# Facing a glutamate among arginines: a minibinder for a histidine kinase

One glutamate marks this site on a histidine kinase from Pseudomonadota: it sits a helical turn from a pair of arginines, setting opposite charges side by side. What should a binder offer such a surface?

The target sequence: MRASDFRSFHEASKRSGVILSFGGDLSENILFSLGEVLKLRMRHEETDAAVAKRVFSIFVEQAQNVIRYSADKVAPAEPPGPARVSAGMIAVGTEAGRFFVVCGNEVGKTEVPRLRERLDEIATLSSDELKKVYREKLRQPPDEGSLGGSIGLIEIARRSSAPVEYDFQDLGAERSLFCLKAFI

The starting minibinder, 68 residues long: SEEEHYLSLFKQQAKFFMKEQGLKVPKEIKIKKSLTKEELIDLAYDFKEAFFENDDKKSLKILKKVVA

All structures here are computed, so every effect on binding is a prediction rather than a measurement.

That glutamate is target E155, beside R158 and R159. The binder's second helix faces this cluster, while its first runs past target L138, V60 and F32. Each mutant is built on, and compared with, the best design so far, the incumbent.

## The two contact helices

What happens with F16I+E49R, one edit in each helix? Predicted affinity decreases sharply, and the start remains the incumbent. Binder F16 lay against target G35 and F56, while binder E49 formed salt bridges with target R158 and R159. The mutant cannot be placed reliably on the target. Repulsion between arginines is a plausible cause, though losing the aromatic ring may also matter.

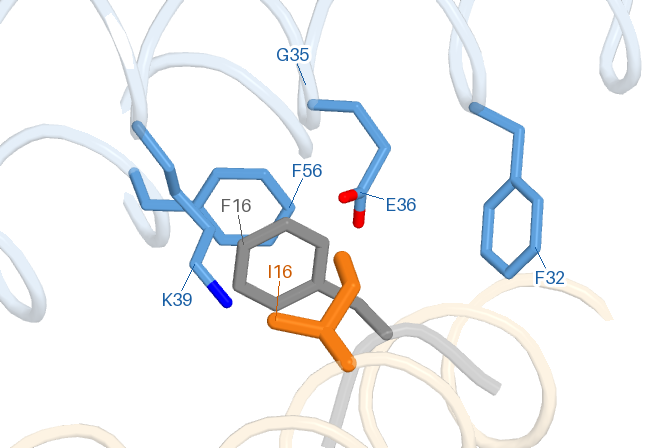
F16I near target F32, G35 and F56, with the old side chain gray, the new one orange and target residues blue. Only one of the repeated predictions is pictured each time, with dashes for its possible hydrogen bonds; a bond that most other predictions lack is treated as absent in the text.

What about K48Q+F52Y, both in the second helix? Predicted binding is essentially unchanged, and neither edit is kept. Glutamine gives up the lysine's salt bridges to target E61 and E155 but hydrogen-bonds to Y134 and E155, which may compensate. Tyrosine rests on target R54, S57 and R159, as phenylalanine did.

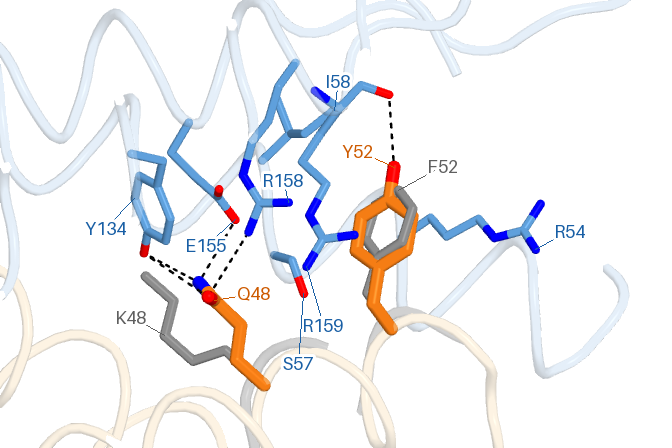
K48Q+F52Y with target R54, S57, Y134, E155 and R159.

Does Y6L, early in the first helix, make a difference? Predicted affinity increases, and this mutant becomes the incumbent. Both side chains touch target L138, so the contact alone does not explain the gain. Perhaps a compact, nonpolar leucine fits that hydrophobic neighbour more comfortably.

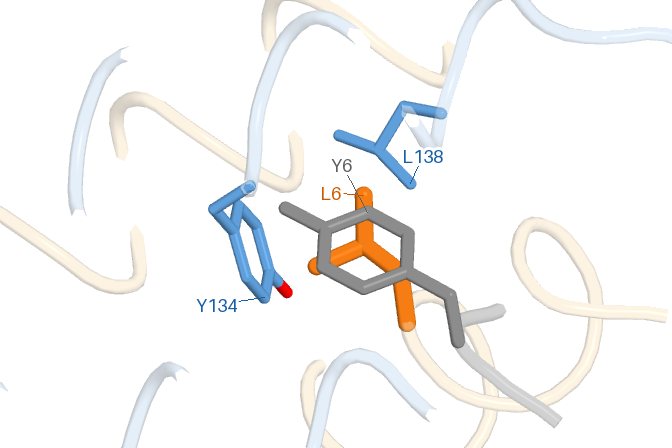
Y6L beside target Y134 and L138.

How does L9F+D56T fare, with edits in the first and third helices? Predicted binding stays about level, so the incumbent stands. Phenylalanine keeps the leucine's contacts with target V60, E61 and Q64 and reaches S57, while threonine loses the aspartate's salt bridge to target K53. The effects could cancel, or both could be small.

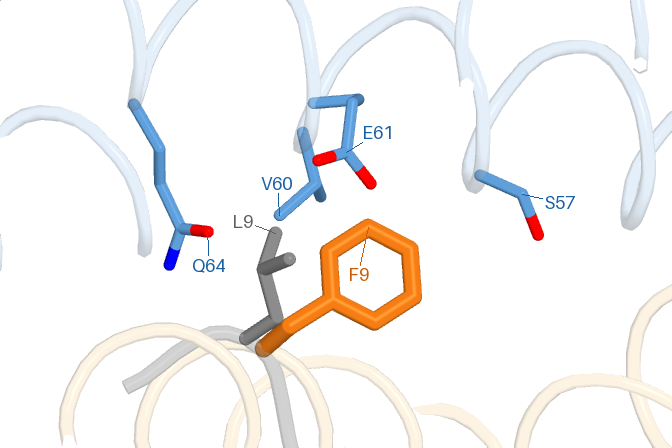
L9F among target S57, V60, E61 and Q64.

## The margins and the first helix

What do the more hydrophobic side chains of E3L+A44V bring? They leave predicted affinity much the same and are dropped. Binder E3 only grazed target L138, and binder A44 had no lasting partner on the target. Neither replacement makes steady contact, so the added hydrocarbon probably buries nothing at the interface.

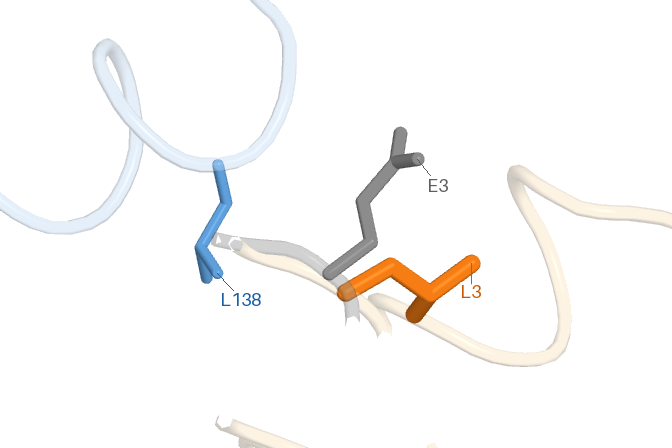
E3L near target L138.

And if E2D shortens the acid at the start of the first helix? Predicted binding hardly moves, and the glutamate stays. Aspartate still touches target I151 but loses the hydrogen bond to its backbone and the salt bridge to target R68. Those links appear dispensable.

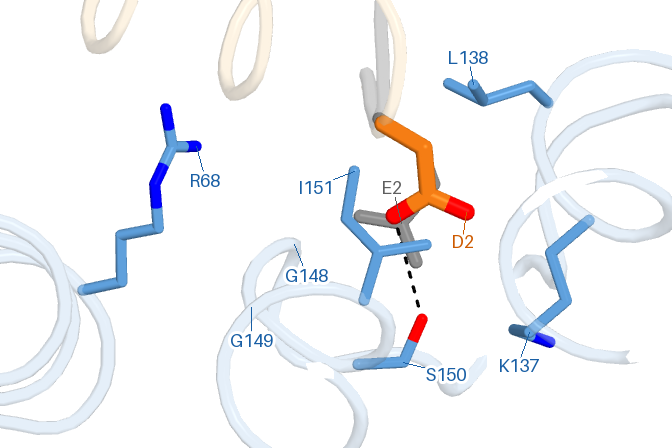
E2D with target R68, L138 and I151.

What follows from Q12Y+N54D, in the first helix and the loop after the second? Predicted affinity is lower, and the mutant is set aside. Tyrosine moves the glutamine's hydrogen bond from the backbone of target E28 to that of L31 and adds packing against F32 and F56. Aspartate turns a hydrogen bond with target K53 into a salt bridge. These seemingly richer contacts do not explain the loss.

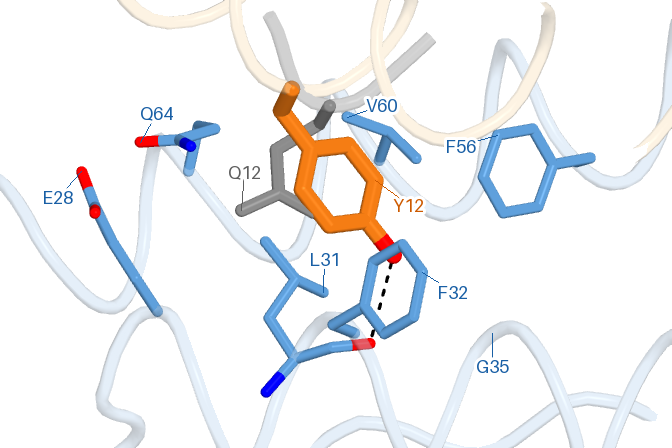
Q12Y among target E28, L31, F32, F56 and V60.

Where does E2N+Y45F lead, removing a charge and a hydroxyl? Predicted binding is improved, and both edits enter the incumbent. Asparagine gives up the salt bridge to target R68 and hydrogen-bonds to the backbone of K137 and Q140, a role suited to an amide. In the second helix, phenylalanine keeps the tyrosine's packing against target K131, Y134 and R135. Either edit could be responsible.

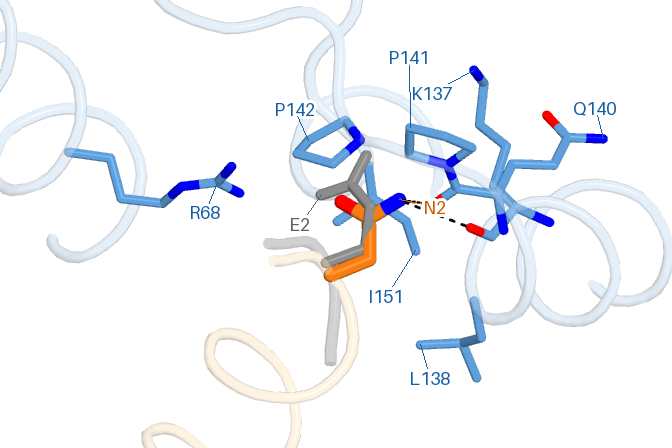
E2N with target R68, K137, L138, Q140 and I151.

How about Q12D+N54G, with smaller residues at both positions? Predicted affinity decreases, so neither is carried forward. Binder Q12 hydrogen-bonded to target E28; aspartate instead brings a negative charge near that acid, although it bonds to target Q64. Glycine loses the asparagine's hold on target A50 and K53. Both repulsion and lost packing may contribute.

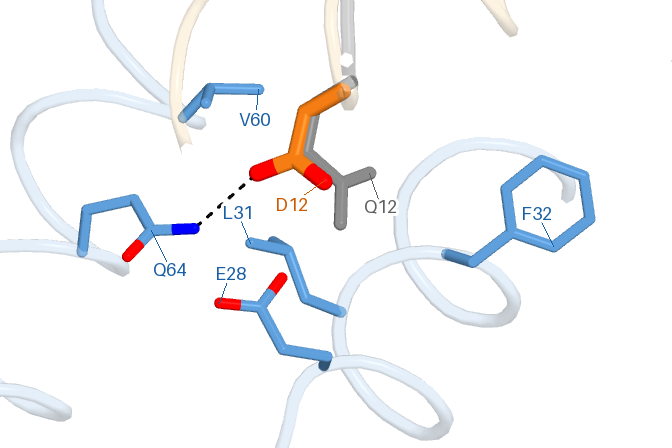
Q12D near target E28, L31, V60 and Q64.

Does E53D matter, at the end of the second helix? Predicted binding is effectively unchanged, and the incumbent holds. Binder E53 only brushes target R159 in the incumbent, and the shorter aspartate has no stable contact. There seems to be little to lose here.

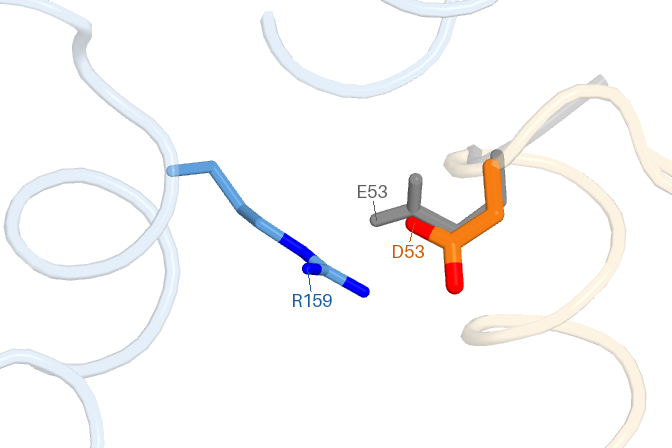
E53D near target R159.

What if S8Y puts a large ring on the first helix? Predicted affinity remains about the same, and serine is retained. Where serine scarcely reached target E28 and Q64, tyrosine lies against both and against L31. Binder Q12, however, loses its bond to the backbone of target E28, which may offset the added surface.

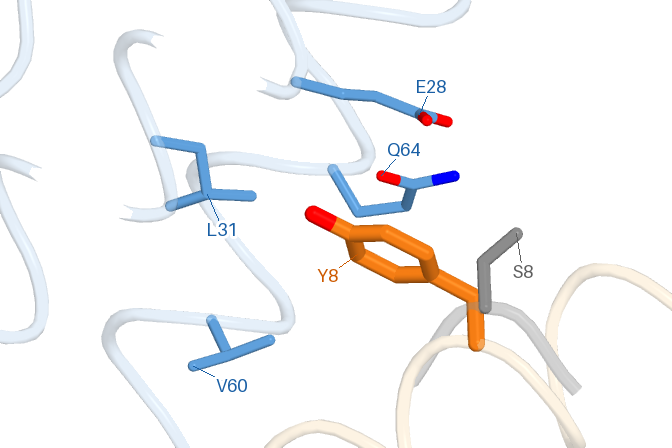
S8Y with target E28, L31, V60 and Q64.

## The charged cluster and the neighbouring target helix

How does the charged cluster receive K48V+E49Y? Predicted binding is greatly reduced, and the edits are discarded. Binder K48 paired with target E155, and binder E49 with target K131, R158 and R159. Valine hardly reaches the target, and tyrosine merely leans on K131. Losing these complementary charges together is the likely cost.

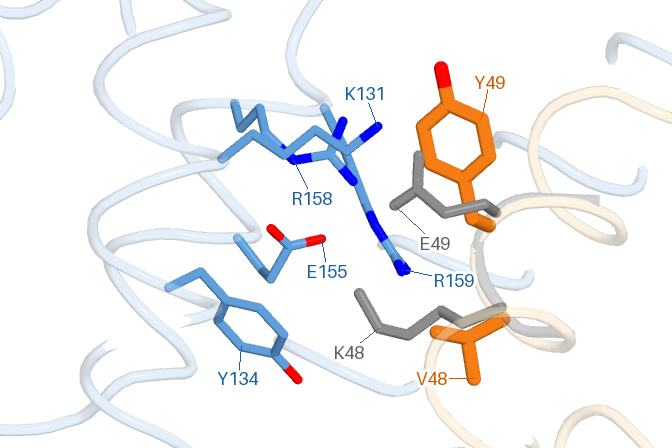
K48V+E49Y with target K131, Y134, E155, R158 and R159.

What of L9D+K48I, which leaves binder E49 in place? Predicted affinity is far lower, and the incumbent stays. Isoleucine cannot replace the lysine's salt bridge to target E155. Aspartate abandons the leucine's packing against target V60, E61 and Q64 and sets a like charge beside E61. Each edit looks unfavourable, but their shares cannot be separated.

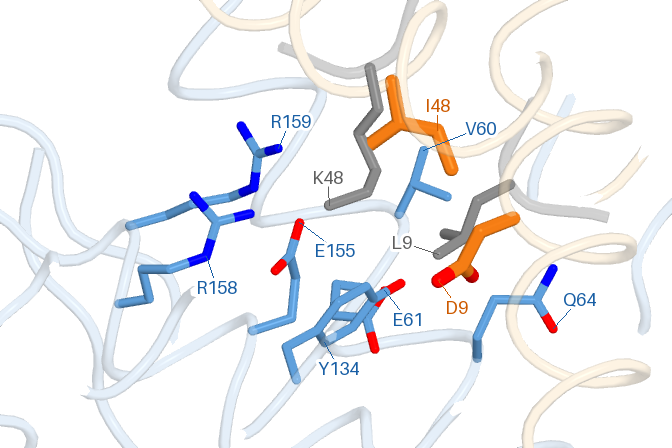
L9D+K48I with target V60, E61, Q64, Y134 and E155.

What results when N2W+F52Q adds one aromatic side chain and removes another? There is no appreciable change in predicted binding, and neither edit is adopted. Tryptophan touches target L138 but loses the asparagine's backbone hydrogen bonds. Glutamine keeps the phenylalanine's contact with target S57 and R159 and hydrogen-bonds to S57, suggesting that this partly polar patch accepts more than rings.

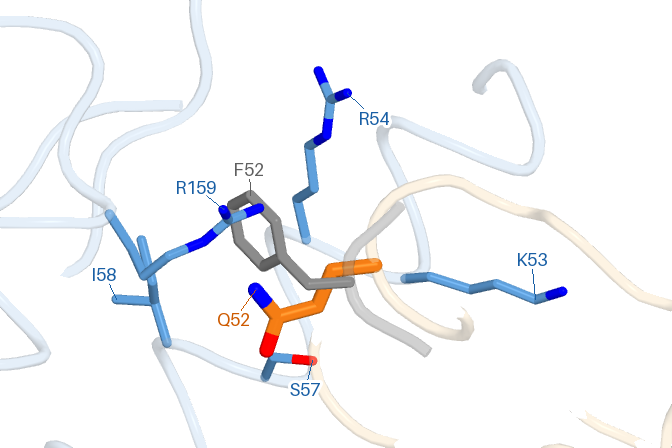
F52Q among target K53, R54, S57, I58 and R159.

How does S8N+F51D compare? Predicted binding is reduced, leaving the incumbent in place. Asparagine, like serine, stays at the fringe near target Q64. Binder F51 rested against target K53 and F56, whereas aspartate offers only a salt bridge to K53. The ring's packing is probably worth more than that charge pair, though the edit is not tested alone.

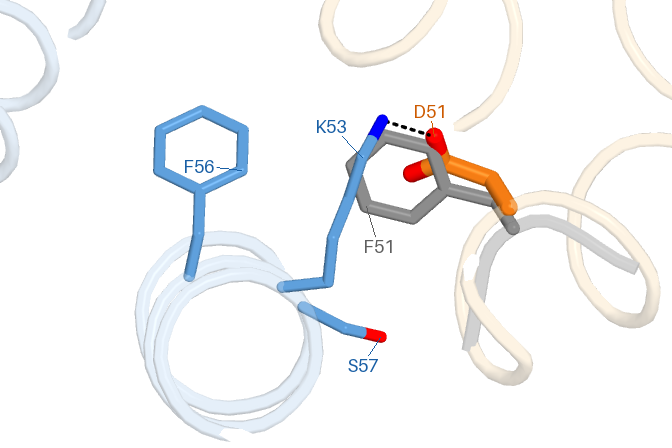
F51D beside target K53, F56 and S57.

What comes of L9N+E49F, making one position polar and the other nonpolar? The mutant has lower predicted affinity and is not kept. Asparagine exchanges the leucine's packing for hydrogen bonds to target E61 and Q64. Phenylalanine touches target K131 and R158 but cannot balance their charge as glutamate did. The new contacts apparently fail to repay those lost.

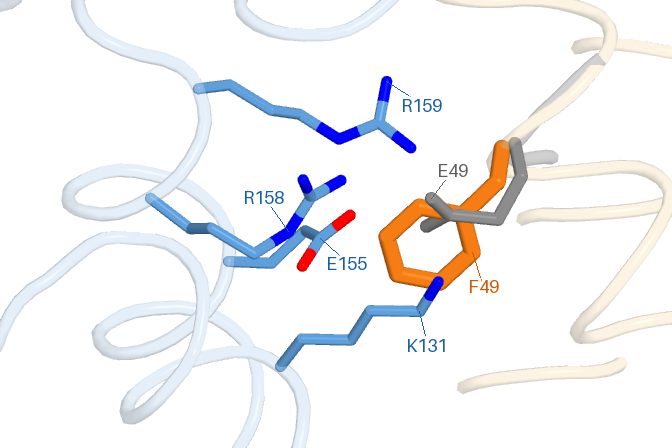
E49F with target K131, E155, R158 and R159.

And L9V+F52W, which shrinks one side chain and enlarges another? Predicted affinity is higher, making this the incumbent. Valine lets go of target Q64 but still sits against V60 and E61. Tryptophan keeps the phenylalanine's contacts with target R54, S57 and R159 and extends to I58, while its backbone hydrogen-bonds to R54. Reaching that hydrophobic isoleucine may help, but the credit belongs to the pair.

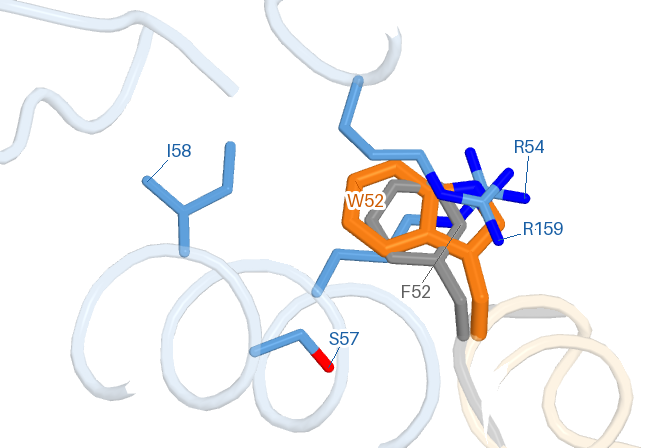
F52W among target R54, S57, I58 and R159.

Does H5S+K48R shift the balance? Predicted binding is about unchanged, so the incumbent remains. Arginine preserves the salt bridge to target E155, adds one to E61 and hydrogen-bonds to Y134. In the first helix, serine bonds to target R68 and still touches I151, but loses the histidine's contacts with E61, Q64 and G152. A gain in one place may mask a loss in the other.

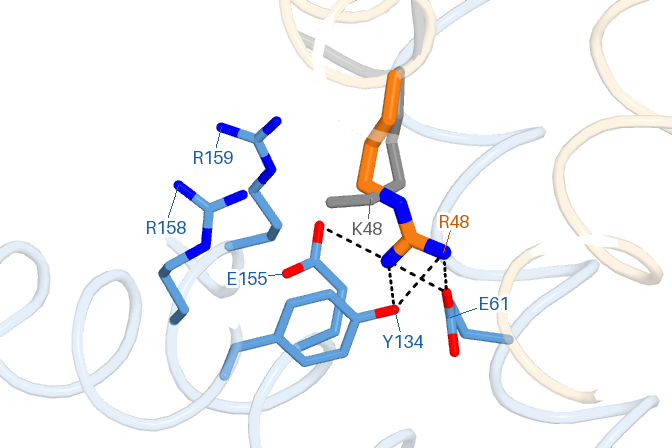
K48R with target E61, Y134, E155, R158 and R159.

## The whole interface

The best design carries E2N+Y6L+L9V+Y45F+F52W. Its interface is modelled with confidence, and its predicted affinity is far higher than that of the start.

Its sequence: SNEEHLLSVFKQQAKFFMKEQGLKVPKEIKIKKSLTKEELIDLAFDFKEAFWENDDKKSLKILKKVVA

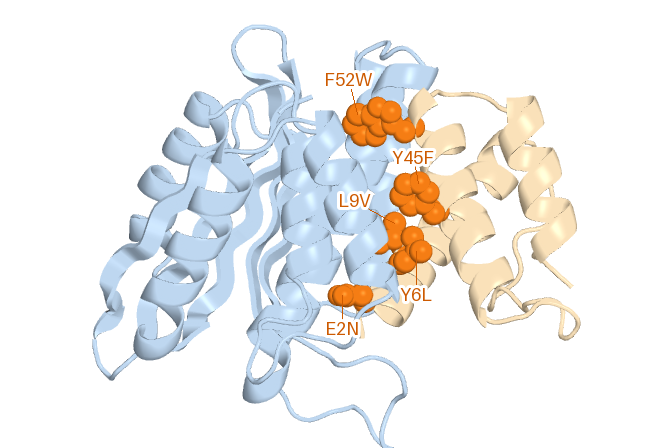
The final complex, with the target pale blue, the binder pale orange and the side chains that differ from the start as orange spheres.

So what does this target want? At the charged cluster, the predictions favor an acid at binder position 49, facing target K131, R158 and R159, and a long hydrogen-bond donor at binder position 48, facing target E155. Lysine fills that role, and arginine and glutamine appear tolerated.

Around those charges, they favor nonpolar packing: binder L6 on target L138, a hydrophobic residue at binder position 9 against target V60, and binder F51 against target K53 and F56. Binder W52 is favored together with V9, as is N2 with F45, although positions 2 and 52 accept varied side chains. The amides of binder Q12 and N54 are best retained, facing target E28 and K53 respectively.

With the caution that the evidence comes from paired edits, the predictions argue against branched hydrophobic residues at binder position 48, a positive or aromatic residue at 49, a small polar or acidic residue at 9, and an acid at 12 or 51. Extra bulk at the margins, at binder positions 3, 8 and 44, brings no predicted benefit.